# Designing an antibody against a charged sheet on an archaeal RNA-binding protein

How does an antibody grip a surface where greasy side chains lie among charges of both signs? This site, a set of strands and their connecting loops, offers hydrophobic area to bury, but covering its charges without supplying partners carries a cost. The target is an RNA-binding protein from Candidatus Altarchaeales, possibly a single domain of it.

Target sequence: MCESEIYIIHKGTEVMEKFMDEVVFVNVDNDKITFGKMFGEEKDLTGYKIVAIDLLNHRILTEKI

Starting antibody Fv: VH: DVQLVESGGGLVQPGGSLRLSCTVSGISVNDYVMTWVRQAPGKGLEYIGYISSGGSTNYADSVKGRFTISKDTSKNTVYLQMNSLRAEDTAVYYCARPSTNFNDDPLWGQGTLVTVSS VL: DIQMTQSPSTLSASVGDRVTITCQSSQNITPLFILSWYQQKPGKAPKLLIYWTRLLESGVPSRFSGSGSGTEFTLTISSLQPDDFATYYCAGGGPDSPLTFGQGTKLEIK

Here is the predicted structure of the unmutated complex.
Amino acid sequence: MCESEIYIIHKGTEVMEKFMDEVVFVNVDNDKITFGKMFGEEKDLTGYKIVAIDLLNHRILTEKI
Amino acid sequence: DVQLVESGGGLVQPGGSLRLSCTVSGISVNDYVMTWVRQAPGKGLEYIGYISSGGSTNYADSVKGRFTISKDTSKNTVYLQMNSLRAEDTAVYYCARPSTNFNDDPLWGQGTLVTVSS
Amino acid sequence: DIQMTQSPSTLSASVGDRVTITCQSSQNITPLFILSWYQQKPGKAPKLLIYWTRLLESGVPSRFSGSGSGTEFTLTISSLQPDDFATYYCAGGGPDSPLTFGQGTKLEIK
């Protein structure tokens, strides 16, 4: 399916932390990013930006501003 | 000022155990991923593992099952519990905090030496 | 797992020289592979120089540059200064590839 995984990049240690999976929508409002699953669960990241989207593998990378 | 100070290194026999501490000042360990990296004498850097702000952990294959990362928020300290130690675990062990934003520098401690020898 | 191989292992150069250090991954990497360069002096913790293959860290002199794609990445110092004699490491990681360091390149004064 076209569900996405969301990662947080931790610059300087090169750690990529999985924040959320099974994401089907993303809403961006300034420095707030909201991620939602098909049925109900939403999480957000405030003070973060999307830095890369891998469309082939359905992955979204975020990083603290 | 933010500081990371590793401690608990020393001499230990093969098969033994040792717990390293990374004491953090100026920030909360609950706000950042905290990472352990080691460097054997005269060798390159090797990733060990991390603990996320939420407490999730990840480990390199070379230490998985033998090493455990944990934290104590009341002491603002991250731990590396090392069990079943081997000679190849001899290294300087660093803890590190990533950059706090895109324009900020990451911080590394000064390291603590662990020697595994008979 | 992806392995990072640096070349050369040791490099002798003079102040003012242009030097290039290469890092090669063992297999093709995904678009989300992040490649960084670190500098380490004896007895000190590593210092991040370059992030995302080519982005200079704050405070890093512009004589440092990074480039590369696919499996081959380079760190270039356009005019070597006395402060640049150190060991350099590439480091790479991605969602499918745990963080991996190259073995290091020692840059020595000729």

HC and LC denote the binder's heavy and light chains, each numbered sequentially. Every structure here is a model, and every verdict on binding is a prediction drawn from it, not a measurement. Each candidate is compared with the parent sequence, the best design up to that point.

## Around the target's Lys11

What happens with HC S99E + LC I34V + LC Y51E? HC Ser99 shares a backbone hydrogen bond with target Lys11, and LC Ile34 touches target Ile9 and Met16. LC Tyr51 lies against target Lys11, Glu14 and Glu63, hydrogen-bonding to the last.

The modelled interface improves greatly, and this becomes the parent sequence. HC Glu99 keeps the backbone bond and reaches target Gly12, while LC Val34 retains only Ile9. LC Glu51 forms a salt bridge with Lys11, which may outweigh its proximity to the target's two glutamates, though this candidate alone cannot apportion credit.

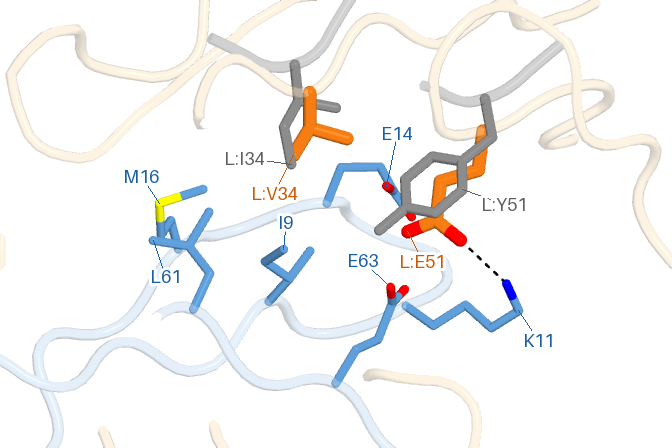
LC Y51E and I34V near target Ile9, Lys11, Glu14, Met16 and Glu63, with old side chains gray, new ones orange and target residues blue. The close-ups each come from a single predicted structure, whose polar contacts are dashed; the description keeps to bonds found in a majority of the models.

How about HC E99W + LC E51D + LC P95W? Both glutamates engage target Lys11, and LC Pro95 rests on target Tyr7, Met16 and Arg59.

The calculation strongly disfavors the candidate and finds no reliable binding arrangement. Two added indole rings could crowd the interface, but the cause remains unresolved.

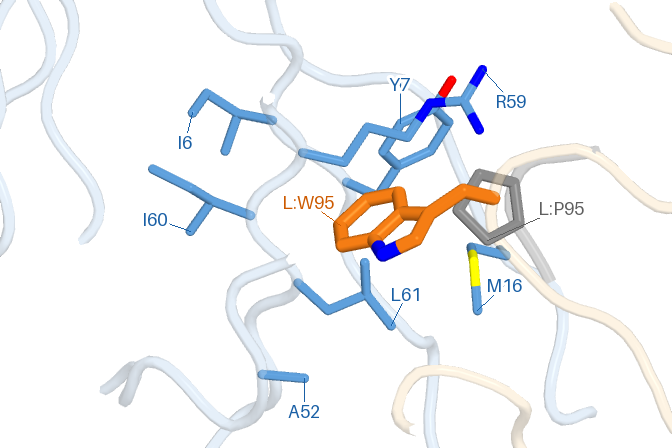
LC P95W laid onto the earlier design's pose, near target Tyr7, Met16, Arg59 and Leu61.

What of LC E51L + W52F + L99D? Glu51 pairs with target Lys11, and Leu99 touches target Glu14. Trp52 covers target Ile9, Val51 and Leu61 and hydrogen-bonds to Glu63.

The predicted loss is large, with no trustworthy model of the complex. Removing a salt bridge and placing an acid near Glu14 are both plausible liabilities.

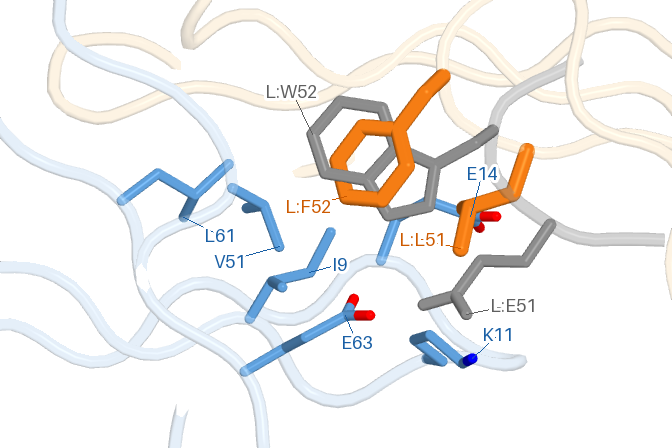
LC W52F and E51L near target Ile9, Lys11, Glu14, Val51, Leu61 and Glu63.

## The CDR3 loops

LC Asp96 forms a salt bridge with target Arg59. What does LC D96Y do?

It is predicted to weaken binding sharply, and the antibody's placement becomes uncertain. Tyrosine can stack against arginine but cannot balance its charge, so the ion pair probably matters.

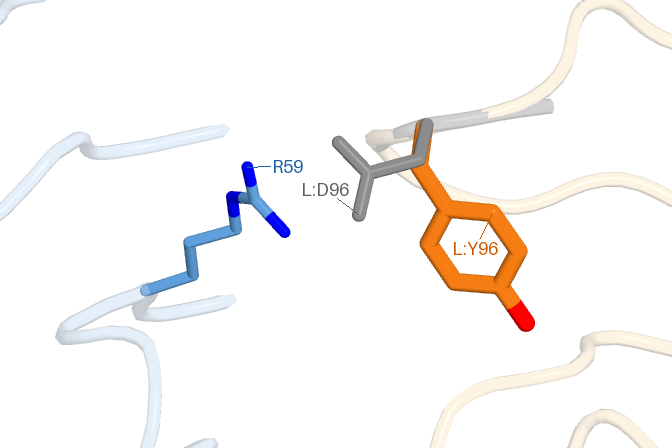
LC D96Y beside target Arg59.

HC Pro98 leans on target His10. How does HC P98I fare?

It is computed to be highly unfavorable, yielding no dependable complex. Isoleucine is bulkier and lacks proline's backbone constraint, so either fit or loop shape may suffer.

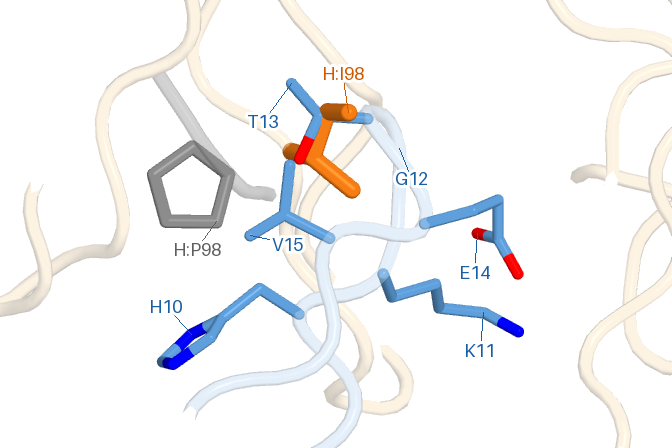
HC P98I laid onto the earlier design's pose, beside the target stretch from His10 to Val15.

And LC P95F, at the proline that meets target Tyr7, Met16 and Arg59?

The modelled interface deteriorates badly, and no clear docking emerges. Although these neighbors could suit an aromatic ring, the position seems to need proline's compactness or rigidity.

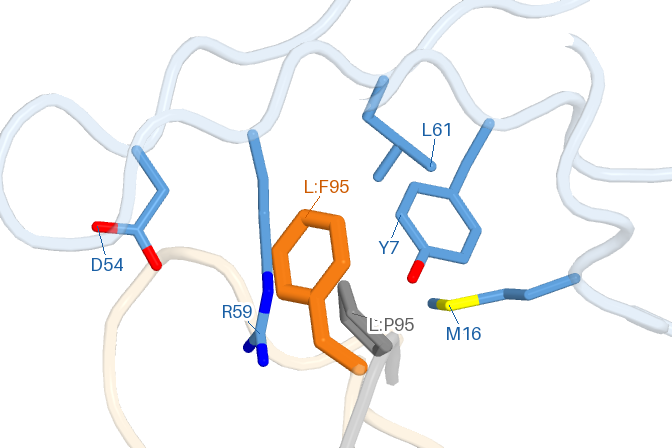
LC P95F among target Tyr7, Met16, Asp54, Arg59 and Leu61.

## The light chain across the strands

What does LC W52F do alone, given that Trp52 contacts target Ile9, Val51 and Leu61 and hydrogen-bonds to Glu63?

It is favored by the calculation and joins the parent sequence. Phe52 touches Val51 and Glu63 without the hydrogen bond, while LC Pro31 gains contact with target Asp54 and LC Leu32 with target Ala52. The smaller ring may let the neighboring loop settle closer. The earlier loss with W52F therefore probably arose from its companions.

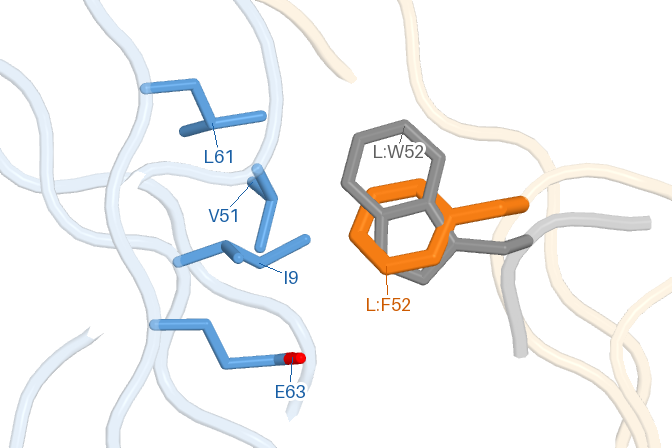
LC W52F near target Ile9, Val51, Leu61 and Glu63.

LC Gly93 only grazes target Met16. Does LC G93A change anything?

The prediction is essentially unchanged, so the parent sequence stays. Ala93 brushes target Glu14 and Met16, and LC Ser36 gains a hydrogen bond to Glu14. A methyl group apparently fits without adding much.

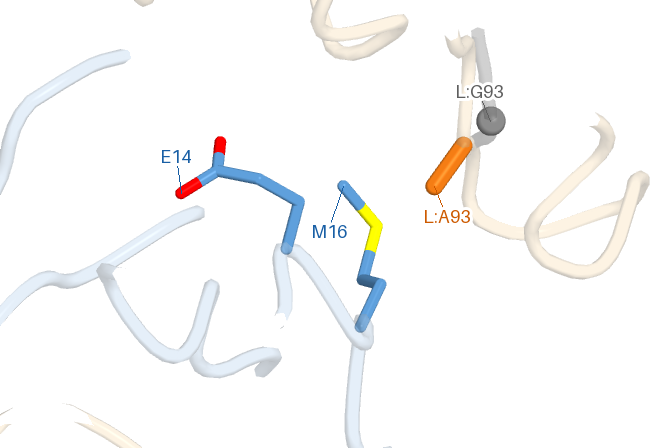
LC G93A beside target Glu14 and Met16.

What follows from HC S52I + LC V34I + LC P95Y? HC Ser52 touches target Glu17, LC Val34 touches Ile9, and LC Pro95 meets Tyr7, Met16 and Arg59.

A large loss is predicted. Ile52 still meets Glu17, Ile34 trades Ile9 for Met16, and Tyr95 adds Leu61. Elsewhere, HC Tyr47 loses target Val15 and HC Tyr50 loses Glu17. Extra bulk may shift the antibody, and the phenylalanine result makes Tyr95 a suspect.

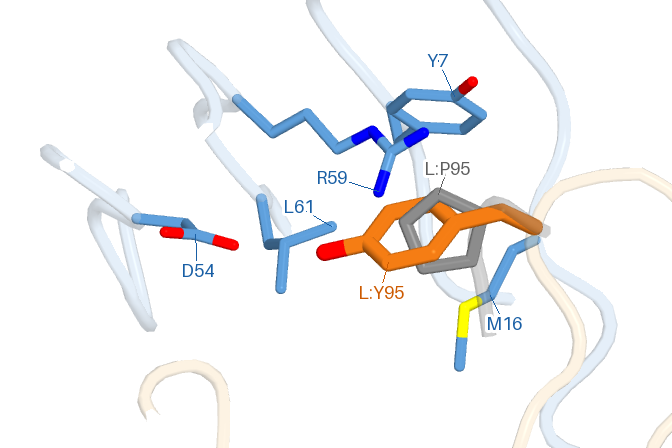
LC P95Y among target Tyr7, Met16, Asp54, Arg59 and Leu61.

LC Glu51 pairs with target Lys11 but sits near the like charges of Glu14 and Glu63. What does the reversion LC E51Y bring?

It is strongly disfavored by the calculation. Tyr51 touches Lys11 without a salt bridge, and LC Tyr38 loses a hydrogen bond to the backbone of target Thr13. This isolated change supports glutamate's part in the first candidate's gain, and suggests that the ion pair is worth the nearby repulsion.

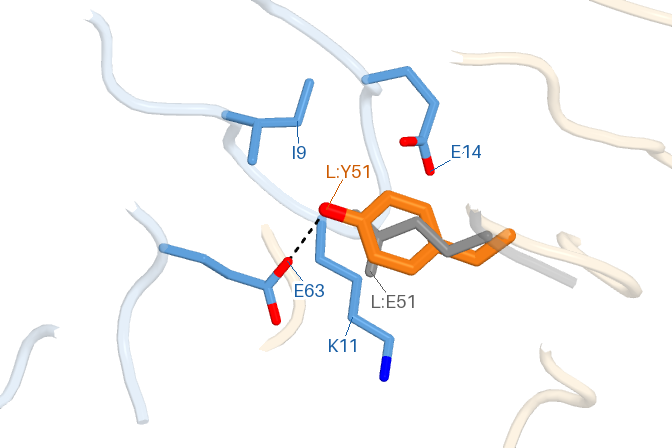
LC E51Y near target Ile9, Lys11, Glu14 and Glu63.

How does HC T35L + LC L32R + LC V34M + LC E51W compare? HC Thr35 touches target Val15, and LC Leu32 spans Ala52, Asp54, Arg59 and Leu61. LC Val34 meets Ile9, and LC Glu51 pairs with Lys11.

Binding is predicted to weaken greatly, with no credible arrangement found. The Lys11 partner disappears and a positive charge arrives near Arg59, and either could contribute.

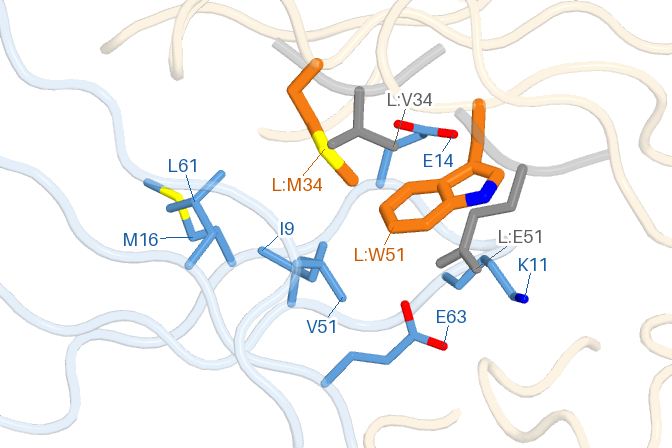
LC E51W and V34M near target Ile9, Lys11, Glu14, Met16 and Glu63.

## The loops bordering the site

What about HC S52G + HC F102E + HC P106T + LC P31G? HC Ser52 touches target Glu17 and LC Pro31 touches Asp54, while HC Phe102 and Pro106 make no consistent target contact.

The result is a predicted gain, and all four substitutions are carried forward. Thr106 reaches target Gly12, Glu102 remains unengaged, and the glycines only skim the surface. LC Leu32 gives up Ala52 and Arg59 but gains a backbone hydrogen bond to Asp54. LC Val34 reaches Met16, and LC Ser36 bonds to Glu14. Added flexibility may permit this reseating, although no substitution is isolated.

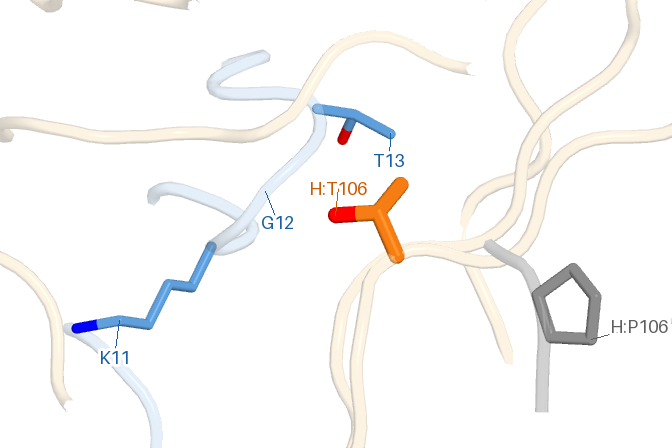
HC P106T near target Lys11, Gly12 and Thr13, with the old binder laid onto the new pose.

What does LC G93W make of the glycine's faint contact with target Met16?

It is computed to be very unfavorable, and the binding arrangement is left undetermined. A space that accepts alanine is probably too small for tryptophan.

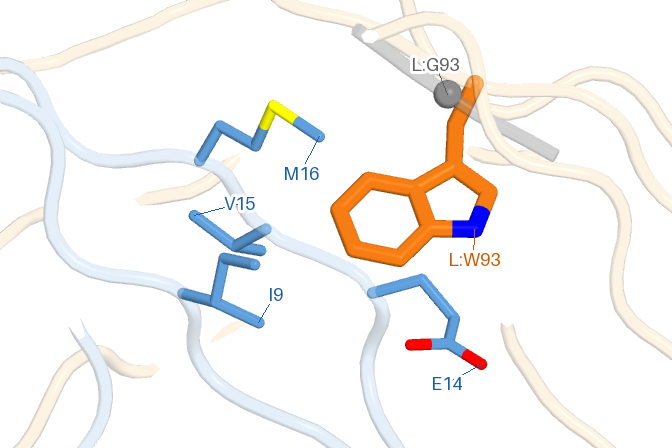
LC G93W near target Ile9, Glu14, Val15 and Met16.

How does HC G52D + HC P98L + HC T106Y + LC G31S perform? HC Gly52 skims target Glu17, Pro98 touches His10 and Thr106 touches Gly12. LC Gly31 skims Asp54 and Asn57.

The calculation heavily disfavors it and settles on no convincing complex. Losing Pro98 was costly before, and an aspartate near Glu17 may add repulsion.

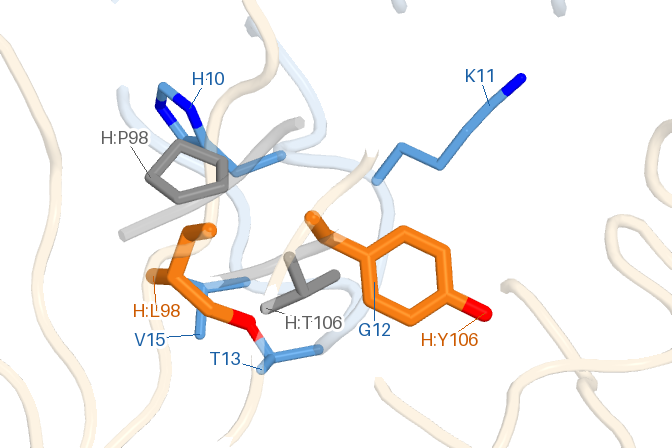
HC P98L and T106Y near target His10, Lys11, Gly12, Thr13 and Val15.

What comes of HC Y50Q + HC E99Q + LC E51D? HC Tyr50 lies along target Val15, Met16 and Glu17, hydrogen-bonding to the Met16 backbone. HC Glu99 and LC Glu51 engage Lys11 through a backbone bond and a salt bridge, respectively.

The modelled interface deteriorates. Those polar links all survive, but Gln50 lies against only Val15, and Asp51, LC Ser36 and LC Tyr38 lose contact with target Glu14. Keeping the bonds seems insufficient when the surrounding fit loosens.

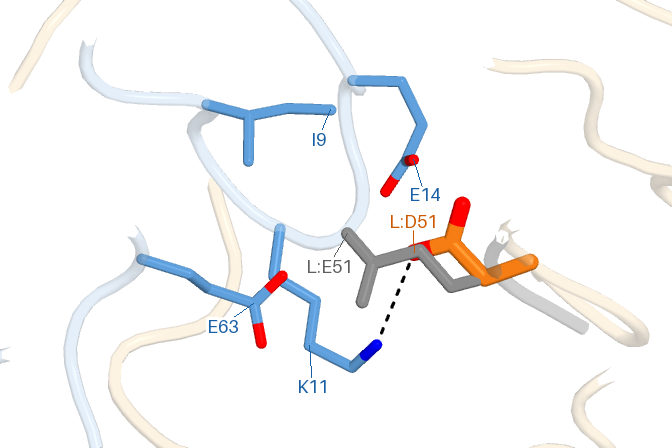
LC E51D near target Ile9, Lys11, Glu14 and Glu63.

What is the effect of HC P98D + LC L32W + LC G94W? HC Pro98 touches target His10, and LC Gly94 grazes Met16. LC Leu32 contacts Asp54 and Leu61, with a backbone bond to Asp54.

The predicted loss is large. Asp98 hydrogen-bonds to His10, but Trp32 has no lasting contact and Trp94 still only grazes Met16. HC Tyr47 and Tyr50 also lose contacts along the target's Val15–Glu17 strand, suggesting a displacement that the new bond cannot offset.

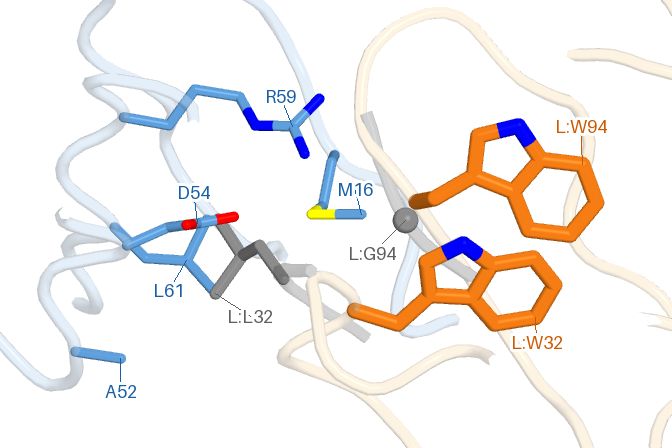
LC L32W and G94W near target Met16, Ala52, Asp54, Arg59 and Leu61.

## What the target asks of a binder

The best design carries HC S52G + S99E + F102E + P106T and LC P31G + I34V + Y51E + W52F. Its interface is confidently modelled, and the calculation favors it far above the start.

Final sequence: VH: DVQLVESGGGLVQPGGSLRLSCTVSGISVNDYVMTWVRQAPGKGLEYIGYIGSGGSTNYADSVKGRFTISKDTSKNTVYLQMNSLRAEDTAVYYCARPETNENDDTLWGQGTLVTVSS VL: DIQMTQSPSTLSASVGDRVTITCQSSQNITGLFVLSWYQQKPGKAPKLLIEFTRLLESGVPSRFSGSGSGTEFTLTISSLQPDDFATYYCAGGGPDSPLTFGQGTKLEIK

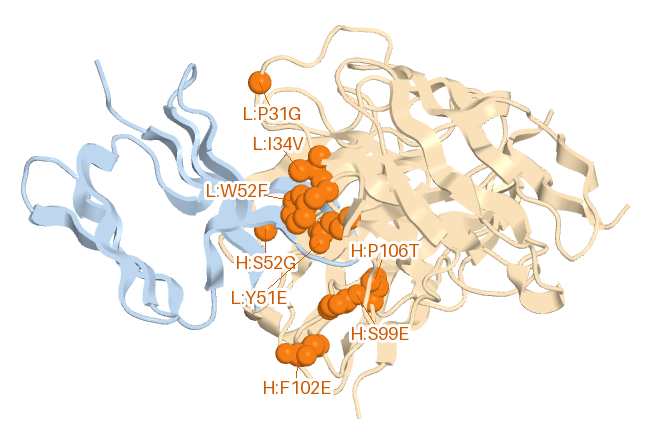
The whole final complex, with the target pale blue, the binder pale orange and side chains that differ from the start as orange spheres.

The predictions favor acidic partners for the target's basic residues: LC Glu51, alongside LC Glu57, for Lys11, and LC Asp96 for Arg59. They favor moderate hydrophobic bulk over the strands, with LC Phe52 on Ile9 and Val51, LC Val34 on Ile9 and Met16, and LC Leu32 on Leu61. Proline is preferred at both HC 98 and LC 95, and glycine or alanine at LC 93.

The favored model also keeps HC Tyr50 along Val15–Glu17, the HC 99 backbone bonded to Lys11, and LC Ser36 and Tyr38 bonded to Glu14 and the Gly12 backbone, though these contacts are not tested singly. The predictions argue against removing the acids at LC 51 and 96, replacing either proline, or forcing large aromatic rings into LC CDR3.